Designing a minibinder against a family 2 glycosyltransferase

The target is a glycosyltransferase family 2 protein from Actinomycetes, and the sequence used here may be just one domain of it.

Target sequence: MRTRRRYGAYVLPGDPTWLERTLSRYYPLLDRLVMPVPVDGRGWTGAPIPAAECLAIARRVDTRGILQVLEGQWTAPADPLSADTAQRQAAIAALGDGVDWVLQLDNDELLPDPQVLDTAVDRAESLGLNAVELPMRVLFRRTRRTVLEVVAADGRPRYEYPGTVAVRAGTTLAEARRVAEPYLRLLVEGDDRSLQVVRPAEEGEHRMAALRPEQAIVHNSWARSPAEIRTKMRSWGHAKDAAYGRYYWTVWWPSPVTWRLLRDVHPFARGLWPRLAPTADG

The starting design is an 87-residue minibinder: MRALRELFRGLPPEVRRFLERFLDALARGDPRAVEALRRFYREGPPPDADPDDPDREEYIAAAIALYILDYSPPDSPEYRFIARVLD

The predicted pose of the binder on its target:
């Protein structure tokens, strides 16, 4: 008789907007669930975060009572990325050896078909790899009438890989969700336009085209309220003056009307977000 | 003006028509259009602007005019035109 694979997950207490939706999607797979909650209610930069709200949401989803709260403190204003990495690493350690794989989907990353996790993990195990990346579509703007996503210059869907979404238990993280060891990047069949796919594979990067477009993660990203976007832009260090105000009301705010005109719409990185298009997926 | 018309081809027809009238008013030095663009440049849309209904044509036209500053080369006629109005 084959022993079934045991999944754990951690969810961070910083972003409540999609947490119920995203956690609910993969929660049935889990044997263990951890939320690393800062004792002082402060995030990586030292700014307050809505940890109590996130915890309340996670408890509502946790119908089997498997949620473990891990208390700690993960603030490093001079190096928030190190606090990010440390918080995730502490959560992985708290899940312990009672799970085989740890899911590390962010709270705004909707996995539409959780069965792809078994497929991805099976392939990673067969290749001797301890980490998996899945493709993500990026949502840019949401109104009552319109949801816009980032698409390739030719208007076709394109994908991003912001970090590994599943790691084998005990894996060491190098930078946020990224690992310093070989990993598996699952591709959407026929993807010839995503920037992280069209470039040559990096050392340690293993690629396999195995997914349909509808199986890609839907990343809420920038499709948030005006207040959330203004807050997001203020937290980006150098976006403190006219630059974020100008981008906000010339690119992001009018995009439900102007999207056909807009090109190169990332606020800082040229070429990263070539075009926008309406989508039903949001 | 040809380059500007190419930028506008993807817009809804009513927005394009309003934008062309707005740019014509700016070219004539219409004080109402000039002040609308300068105010938008300084302050952005009103705080109570509905992000779900950006059909307020003057705000959209102003946003597009200012987007032209970011999109167009600094030596282009459209850049110099908008920059002069804001000067």
């Amino acid at each position: 008789m084959r022993t079934r694979r045991r999944y754990g997950a951690y969810v961070l207490p910083g972003d409540p907007t999609w947490l119920e939706r995203t956690l609910s999607r993969y929660y049935p797979l889990l044997d263990r669930l951890v939320m690393p909650v800062p004792v002082d209610g402060r995030g990586w930069t030292g700014a307050p975060i809505p940890a109590a709200e996130c915890l309340a949401i996670a408890r509502r989803v946790d119908t089997r009572g498997i949620l473990q709260v891990l208390e700690g403190q993960w603030t490093a204003p001079a190096d928030p990325l190190s606090a990010d990495t440390a918080q995730r690493q502490a959560a992985i350690a708290a899940l312990g050896d009672g799970v085989d794989w740890v899911l590390q989907l962010d709270n705004d990353e909707l996995l539409p078909d959780p069965q792809v996790l078994d497929t991805a993990v099976d392939r990673a195990e067969s290749l001797g790899l301890n980490a998996v990346e899945l493709p993500m579509r990026v949502l840019f703007r949401r109104t009552r009438r319109t949801v816009l996503e980032v698409v390739a210059a030719d208007g076709r869907p394109r994908y991003e890989y912001p970090g590994t979404v599943a790691v084998r238990a005990g894996t060491t993280l190098a930078e946020a969700r990224r690992v310093a060891e070989p990993y598996l990047r699952l591709l959407v069949e026929g993807d010839d336009r995503s920037l992280q796919v069209v470039r040559p594979a990096e050392e340690g990067e293993h690629r396999m085209a195995a997914l349909r477009p509808e199986q890609a993660i839907v990343h809420n990203s920038w499709a948030r309220s005006p207040a959330e976007i203004r807050t997001k832009m203020r937290s980006w260090g150098h976006a403190k003056d006219a630059a974020y105000g100008r981008y906000y009301w010339t690119v992001w705010w009018p995009s439900p009307v102007t999207w056909r005109l807009l090109r190169d719409v990332h606020p800082f990185a040229r070429g990263l977000w070539p075009r926008l298009a309406p989508t039903a997926d949001g | 003006m040809r380059a500007l018309r190419e930028l506008f081809r993807g817009l809804p027809p009513e927005v394009r028509r309003f934008l062309e009238r707005f740019l014509d008013a700016l070219a004539r030095g219409d004080p109402r259009a000039v002040e609308a663009l300068r105010r938008f440049y300084r302050e952005g849309p009103p705080p109570d602007a509905d992000p779900d209904d950006p059909d307020r044509e003057e705000y959209i036209a102003a946003a597009i005019a200012l987007y032209i500053l970011d999109y167009s080369p600094p030596d282009s006629p459209e850049y110099r035109f908008i920059a002069r109005v804001l000067d």

The site centres on a largely helical stretch of the target, from R246 to L261, that presents W249, V251, W253, P254, V257 and L261. Around these nonpolar residues lie several arginines, including R144, R145, R230 and R263. The starting binder meets this surface mainly with helix 4 and the long loop before it. Every structure and outcome here is computed, and no binding has been measured. Each trial edits the binder and is compared with the best design so far, which at first is the starting design.

Trial 1. G44→Y is disfavored by the calculation. G44 lies in the binder's long loop and only grazes target W249. Tyrosine might in principle stack on that tryptophan, but the variant cannot be placed reliably on the target, so its contacts are unknown. The loop may need glycine's small size or backbone freedom.

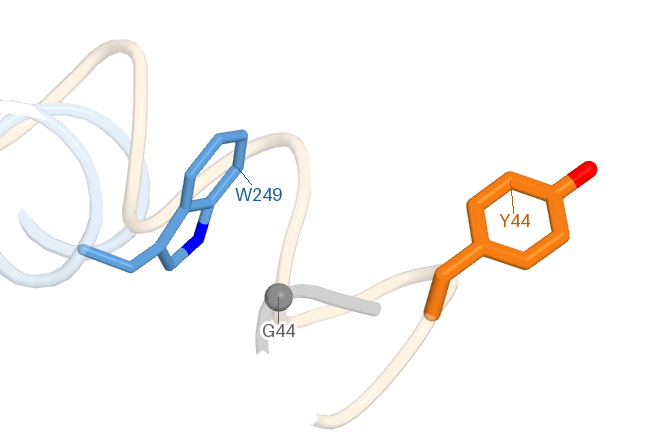
G44→Y beside target W249, with the variant laid onto the earlier design's pose; in close-ups the old side chain is gray, the new one orange and target residues blue. The close-ups each come from a single predicted structure, whose polar contacts are dashed; only those that persist from model to model count as bonds in the text.

Trial 2. P45→E, D50→E and A63→P together are predicted to impair binding. In the loop, P45 rests against target W249 and W253, and D50 forms a salt bridge with target R144. In helix 4, A63 lies against target P254. The variant has no dependable pose. A charge beside the tryptophans or a proline within a helix could each do harm, but the effects cannot be separated.

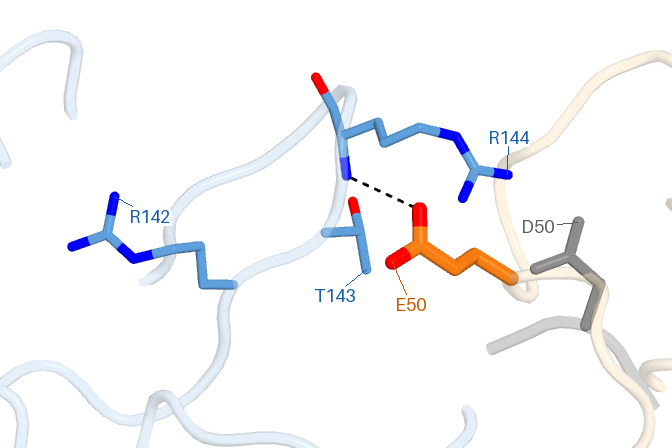
D50→E with target R142, T143 and R144.

Trial 3. With Y67→F, the modelled interaction gets weaker. Y67, in helix 4, nestles against target V251, L261 and L262 and hydrogen-bonds to the backbone of target R263. Phenylalanine keeps the ring but lacks the hydroxyl, and the binder's placement becomes uncertain. This suggests that the hydrogen bond helps fix the ring in its nonpolar surroundings.

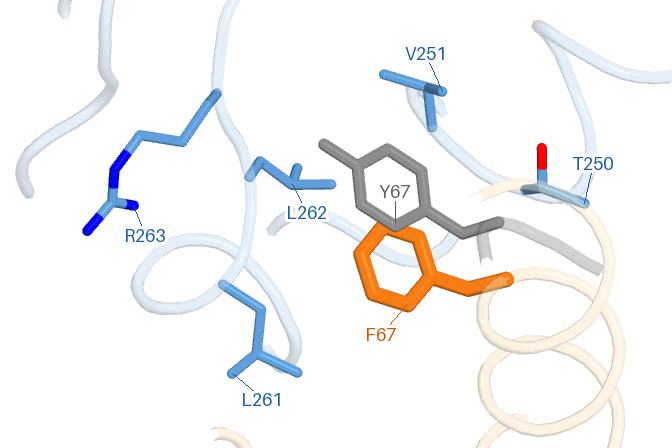
Y67→F with target T250, V251, L261, L262 and R263.

Trial 4. The calculation disfavors the combination of F40→H, G44→L and P45→L. All three binder positions face target W249: F40 presses on it from helix 3, G44 brushes it, and P45 touches both it and target W253. No trustworthy pose emerges. A more polar ring and a bulkier, reshaped loop may fit the tryptophans less well, though no single edit can be blamed.

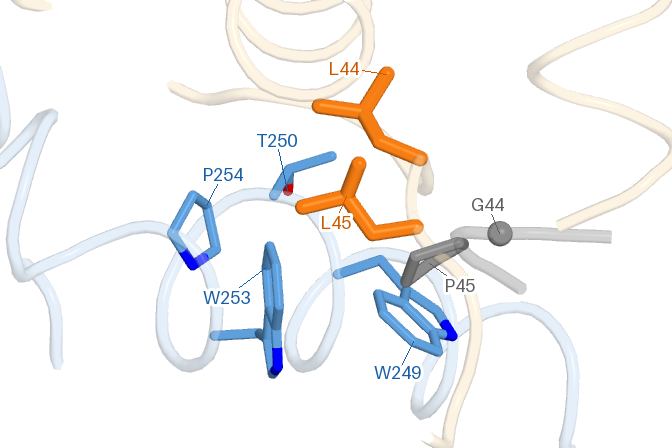
P45→L and G44→L with target W249, T250, W253 and P254.

Trial 5. G44→W is predicted to impair binding. The largest side chain replaces the loop glycine at the edge of target W249, and the model finds no settled arrangement for the complex. As with tyrosine, an aromatic neighbour on the target does not appear to be reason enough to add a ring.

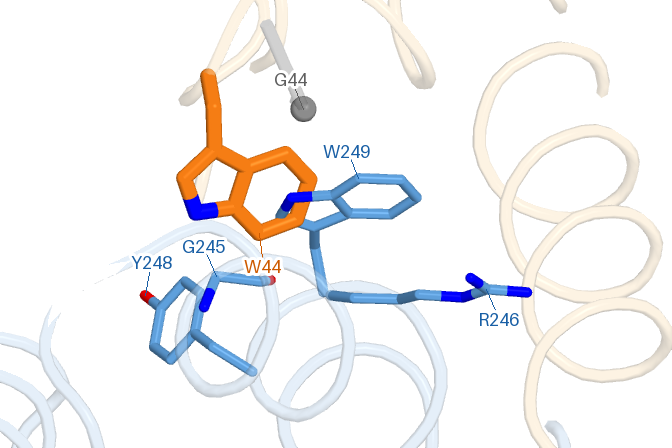
G44→W, with the variant laid onto the earlier design's pose, near target G245, R246, Y248 and W249.

Trial 6. G44→I also weakens the modelled interaction. Isoleucine is branched and aliphatic, yet it too replaces glycine's light touch on target W249 with an uncertain pose. The problem is therefore probably bulk or lost backbone freedom, which applies to every replacement tried here.

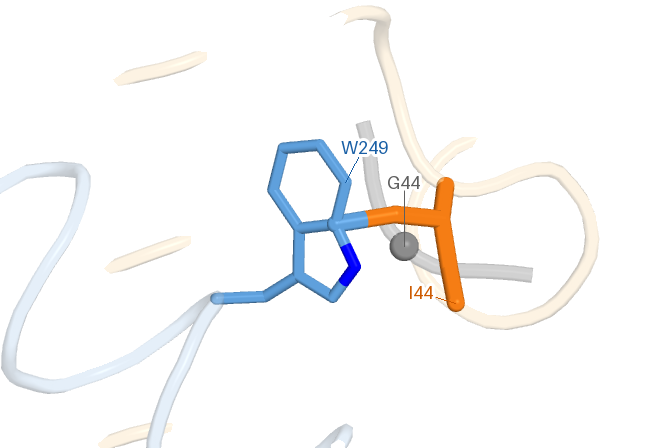
G44→I beside target W249.

Trial 7. A49→V, D53→T and L66→A are jointly disfavored by the calculation. In the loop, A49 lies against target W253 and D53 pairs with target R145, while L66 in helix 4 skims target R246 and T250. The edits add bulk by the tryptophan, remove a complementary charge and shorten a helix side chain. With no reliable pose, their shares in the outcome are unknown.

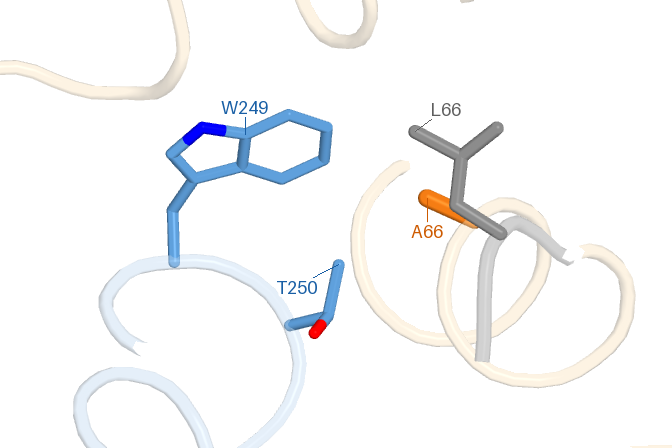
L66→A with target W249 and T250.

Trial 8. The set L11→N, F40→Y and P45→Y is predicted to impair binding. Binder L11, in a loop after helix 1, lightly touches target V257, T258 and L261, while F40 and P45 cover target W249. The variant's position is unresolved. Each edit brings a polar group to a mostly nonpolar contact, which may be the cost, but none is tested alone.

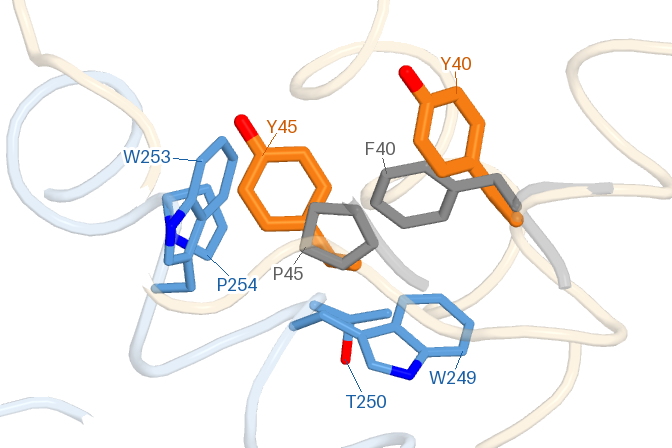
P45→Y and F40→Y, with the variant laid onto the earlier design's pose, near target W249, T250, W253 and P254.

Trial 9. Under A63→L, L69→I and D70→A, all in helix 4, the modelled interaction gets weaker. A63 sits against target P254, L69 just reaches target R246, and D70 forms a salt bridge with that arginine. Alanine cannot keep the bridge, and leucine may crowd the proline. Either could explain why the variant is not docked convincingly.

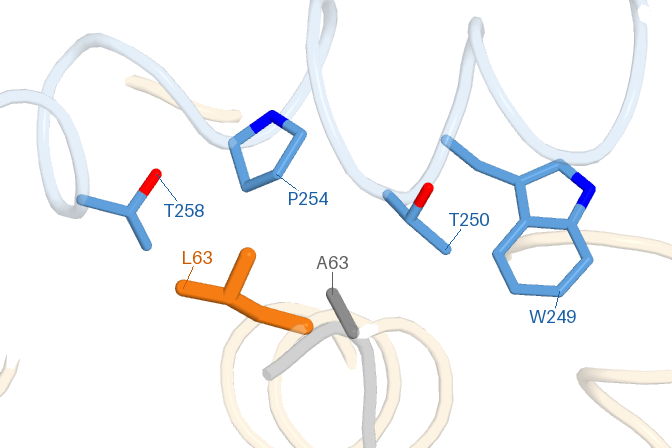
A63→L, with the variant laid onto the earlier design's pose, near target W249, T250, P254 and T258.

Trial 10. Y59→F is favored by the calculation and joins the best design so far. This helix 4 ring lies against target W253 both before and after, so the contacts do not explain the gain. Unlike Y67, Y59 has no hydrogen bond to the target to lose, and a purely nonpolar ring may suit the tryptophan better.

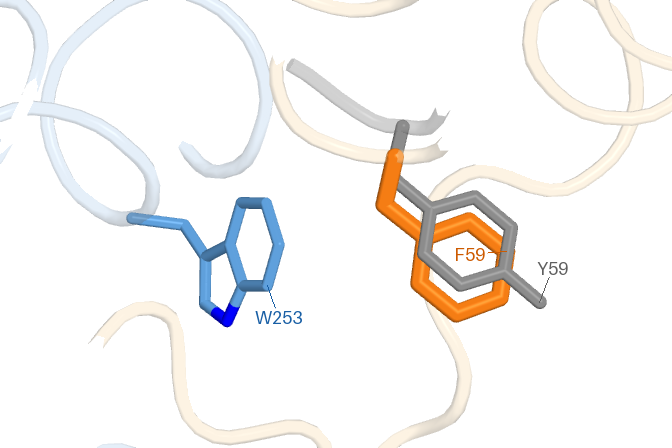
Y59→F beside target W253.

Trial 11. D50→F is predicted to impair binding greatly. The loop aspartate forms a salt bridge with target R144, which phenylalanine cannot do, and the variant has no credible pose. A large nonpolar ring probably suits this charged edge of the site poorly, although the trial does not separate added bulk from lost charge.

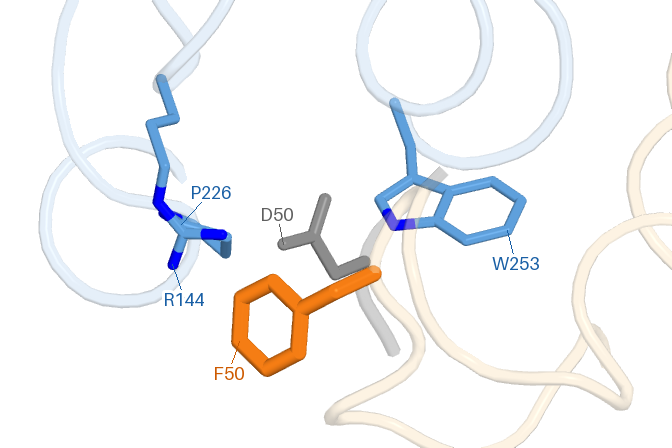
D50→F with target R144, P226 and W253.

Trial 12. With L7→R the modelled interaction gets stronger, and the edit is carried forward. In this comparison, leucine and arginine alike make only glancing contact from helix 1 with target L261. The contacts leave the improvement unexplained, though arginine is generally better suited than leucine to a partly exposed position.

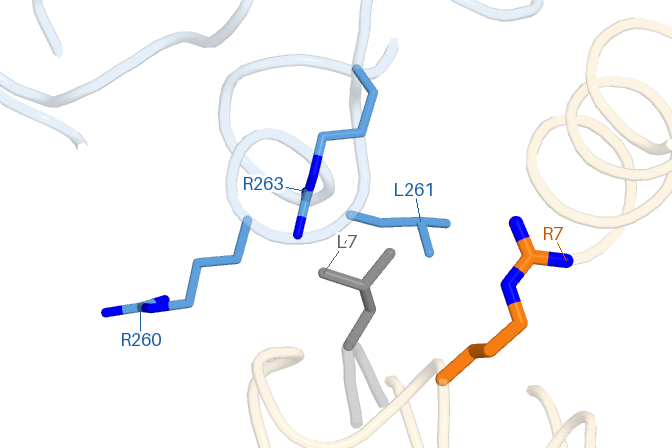
L7→R with target R260, L261 and R263.

Trial 13. The calculation strongly disfavors P47→Y. In the binder's loop, the backbone of P47 hydrogen-bonds to target R230. Tyrosine instead leans against that arginine, and the bond is gone. The new contact evidently does not compensate, perhaps because proline's rigidity helps shape the loop.

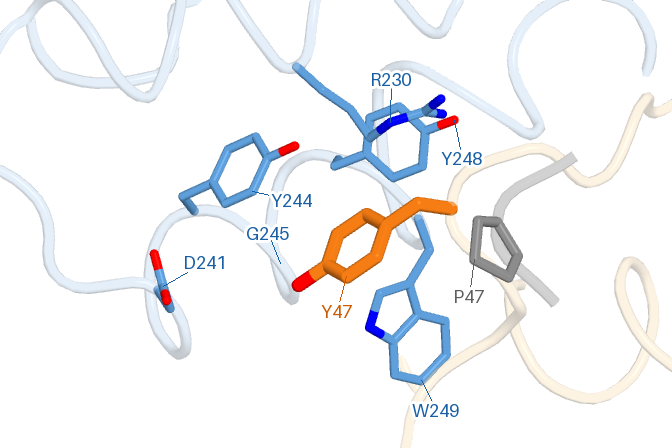
P47→Y with target R230, D241, Y244, G245, Y248 and W249.

Trial 14. D52→E is predicted to improve binding greatly and is kept. The loop aspartate hardly reaches target T143. Glutamate, longer by one methylene, hydrogen-bonds to target T143 and T146 and lies against target R145 and P256. The charge is unchanged, so reach is the likely advantage. Binder P47 loses its bond to target R230 here too, suggesting that this bond alone does not account for trial 13.

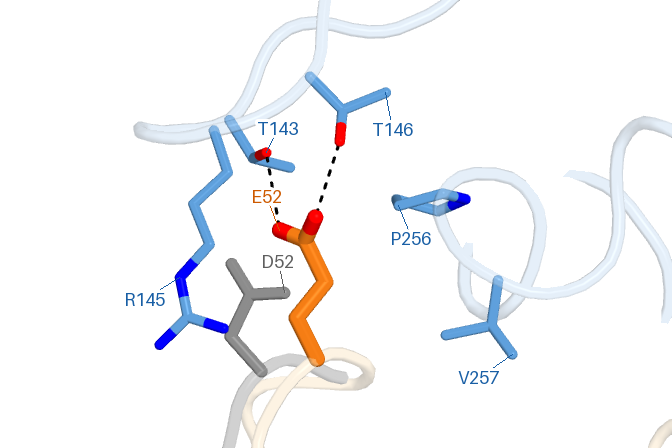
D52→E with target T143, R145, T146, P256 and V257.

Trial 15. P51→W makes the modelled interaction much weaker. In the best design so far, this loop proline fits against target W253 and P256, whereas tryptophan retains only W253. Binder A49 also loses its backbone hydrogen bond to target W253, and binder E52 its bonds to target T143 and T146. The large ring seems to dislodge the neighbouring loop residues.

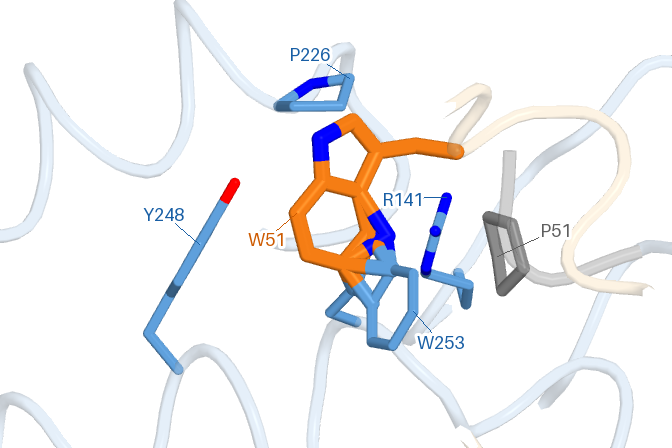
P51→W, with the old binder laid onto the new pose, near target R141, P226, Y248 and W253.

Trial 16. Together, A3→E, G10→L and I60→V are favored by the calculation, and all are carried forward. In helix 1, position 3 has no lasting target contact either way, while L10 settles against target R260, which glycine only grazed. In helix 4, V60 keeps target W253 and V257 but gives up P254. Binder L4, R7 and F40 gain contacts with target L261, R263 and W253, respectively, while E52 loses its hold on target R145 and its bonds to T143 and T146. Broader packing may outweigh those losses, but no edit can be credited alone.

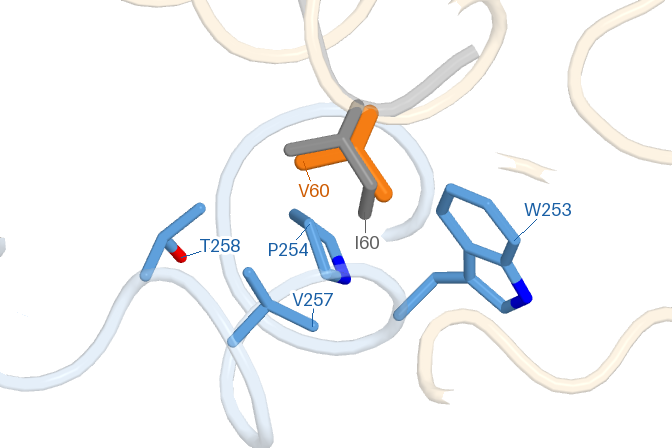
I60→V with target W253, P254, V257 and T258.

Trial 17. L4→W, Y41→K and D50→Q leave predicted binding about the same and are not kept. In helix 1, W4 lies against target L261 as leucine did. In helix 3, Y41 skims target R246 and W249, whereas K41 puts a positive charge near R246. Q50 gives up the salt bridge with target R144 and only brushes T143 and W253. Binder E52 shifts from target R144 to T143 and R145, and binder P47 loses a restored bond to target R230. Gains and losses may cancel, but the bridge at position 50 appears dispensable in this setting.

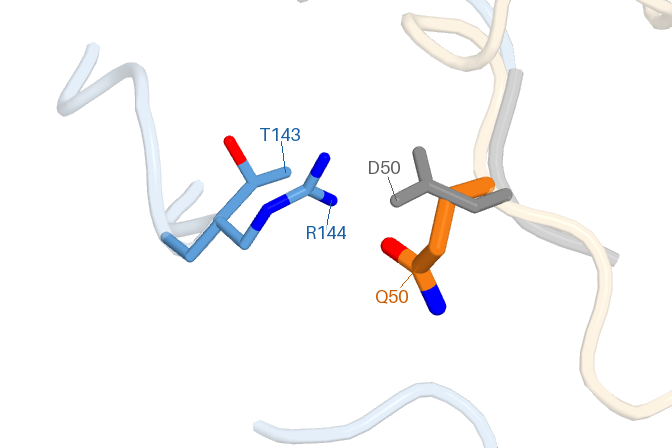
D50→Q with target T143 and R144.

The best design overall comes from trial 16 and carries A3→E, L7→R, G10→L, D52→E, Y59→F and I60→V. It is predicted to bind far better than the starting design, and its interface is modelled with confidence.

Final sequence: MRELRERFRLLPPEVRRFLERFLDALARGDPRAVEALRRFYREGPPPDADPEDPDREEFVAAAIALYILDYSPPDSPEYRFIARVLD

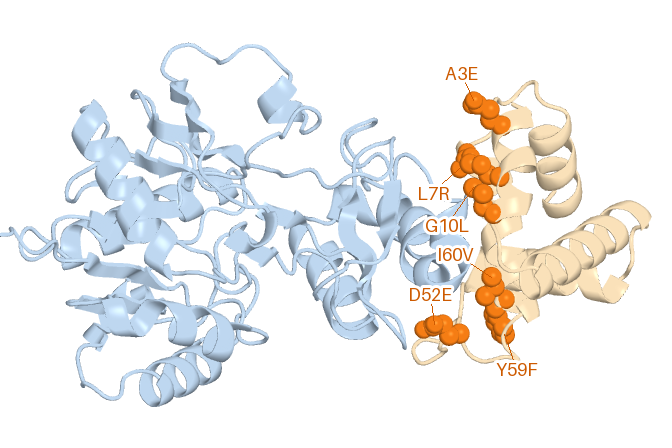
The whole final complex, with the target pale blue, the binder pale orange and the side chains that differ from the start as orange spheres.

For this target, the predictions favor a close-fitting nonpolar centre. Binder F40, P45, P51, F59 and V60 cover target W249 and W253, with a small A63 against target P254. Phenylalanine is preferred at binder position 59, but tyrosine at 67, where the hydroxyl can reach the backbone of target R263. Helix 1 extends the interface, with L4, F8 and R7 against target L261, R7 also bonding to its backbone, and L10 against target R260.

At the rim, the favored design sets acidic side chains against the target's arginines: D50 and D53 pair with target R144, and D70 with target R246. The clearest single gain comes from glutamate at binder position 52, long enough to reach target T143 and its neighbours, although its exact partners vary. Above all, the predictions favor keeping bulk out of the long loop. Large replacements for G44 and aromatic rings at 47, 50 or 51 are all disfavored, even where the target offers a tryptophan or arginine to lean on.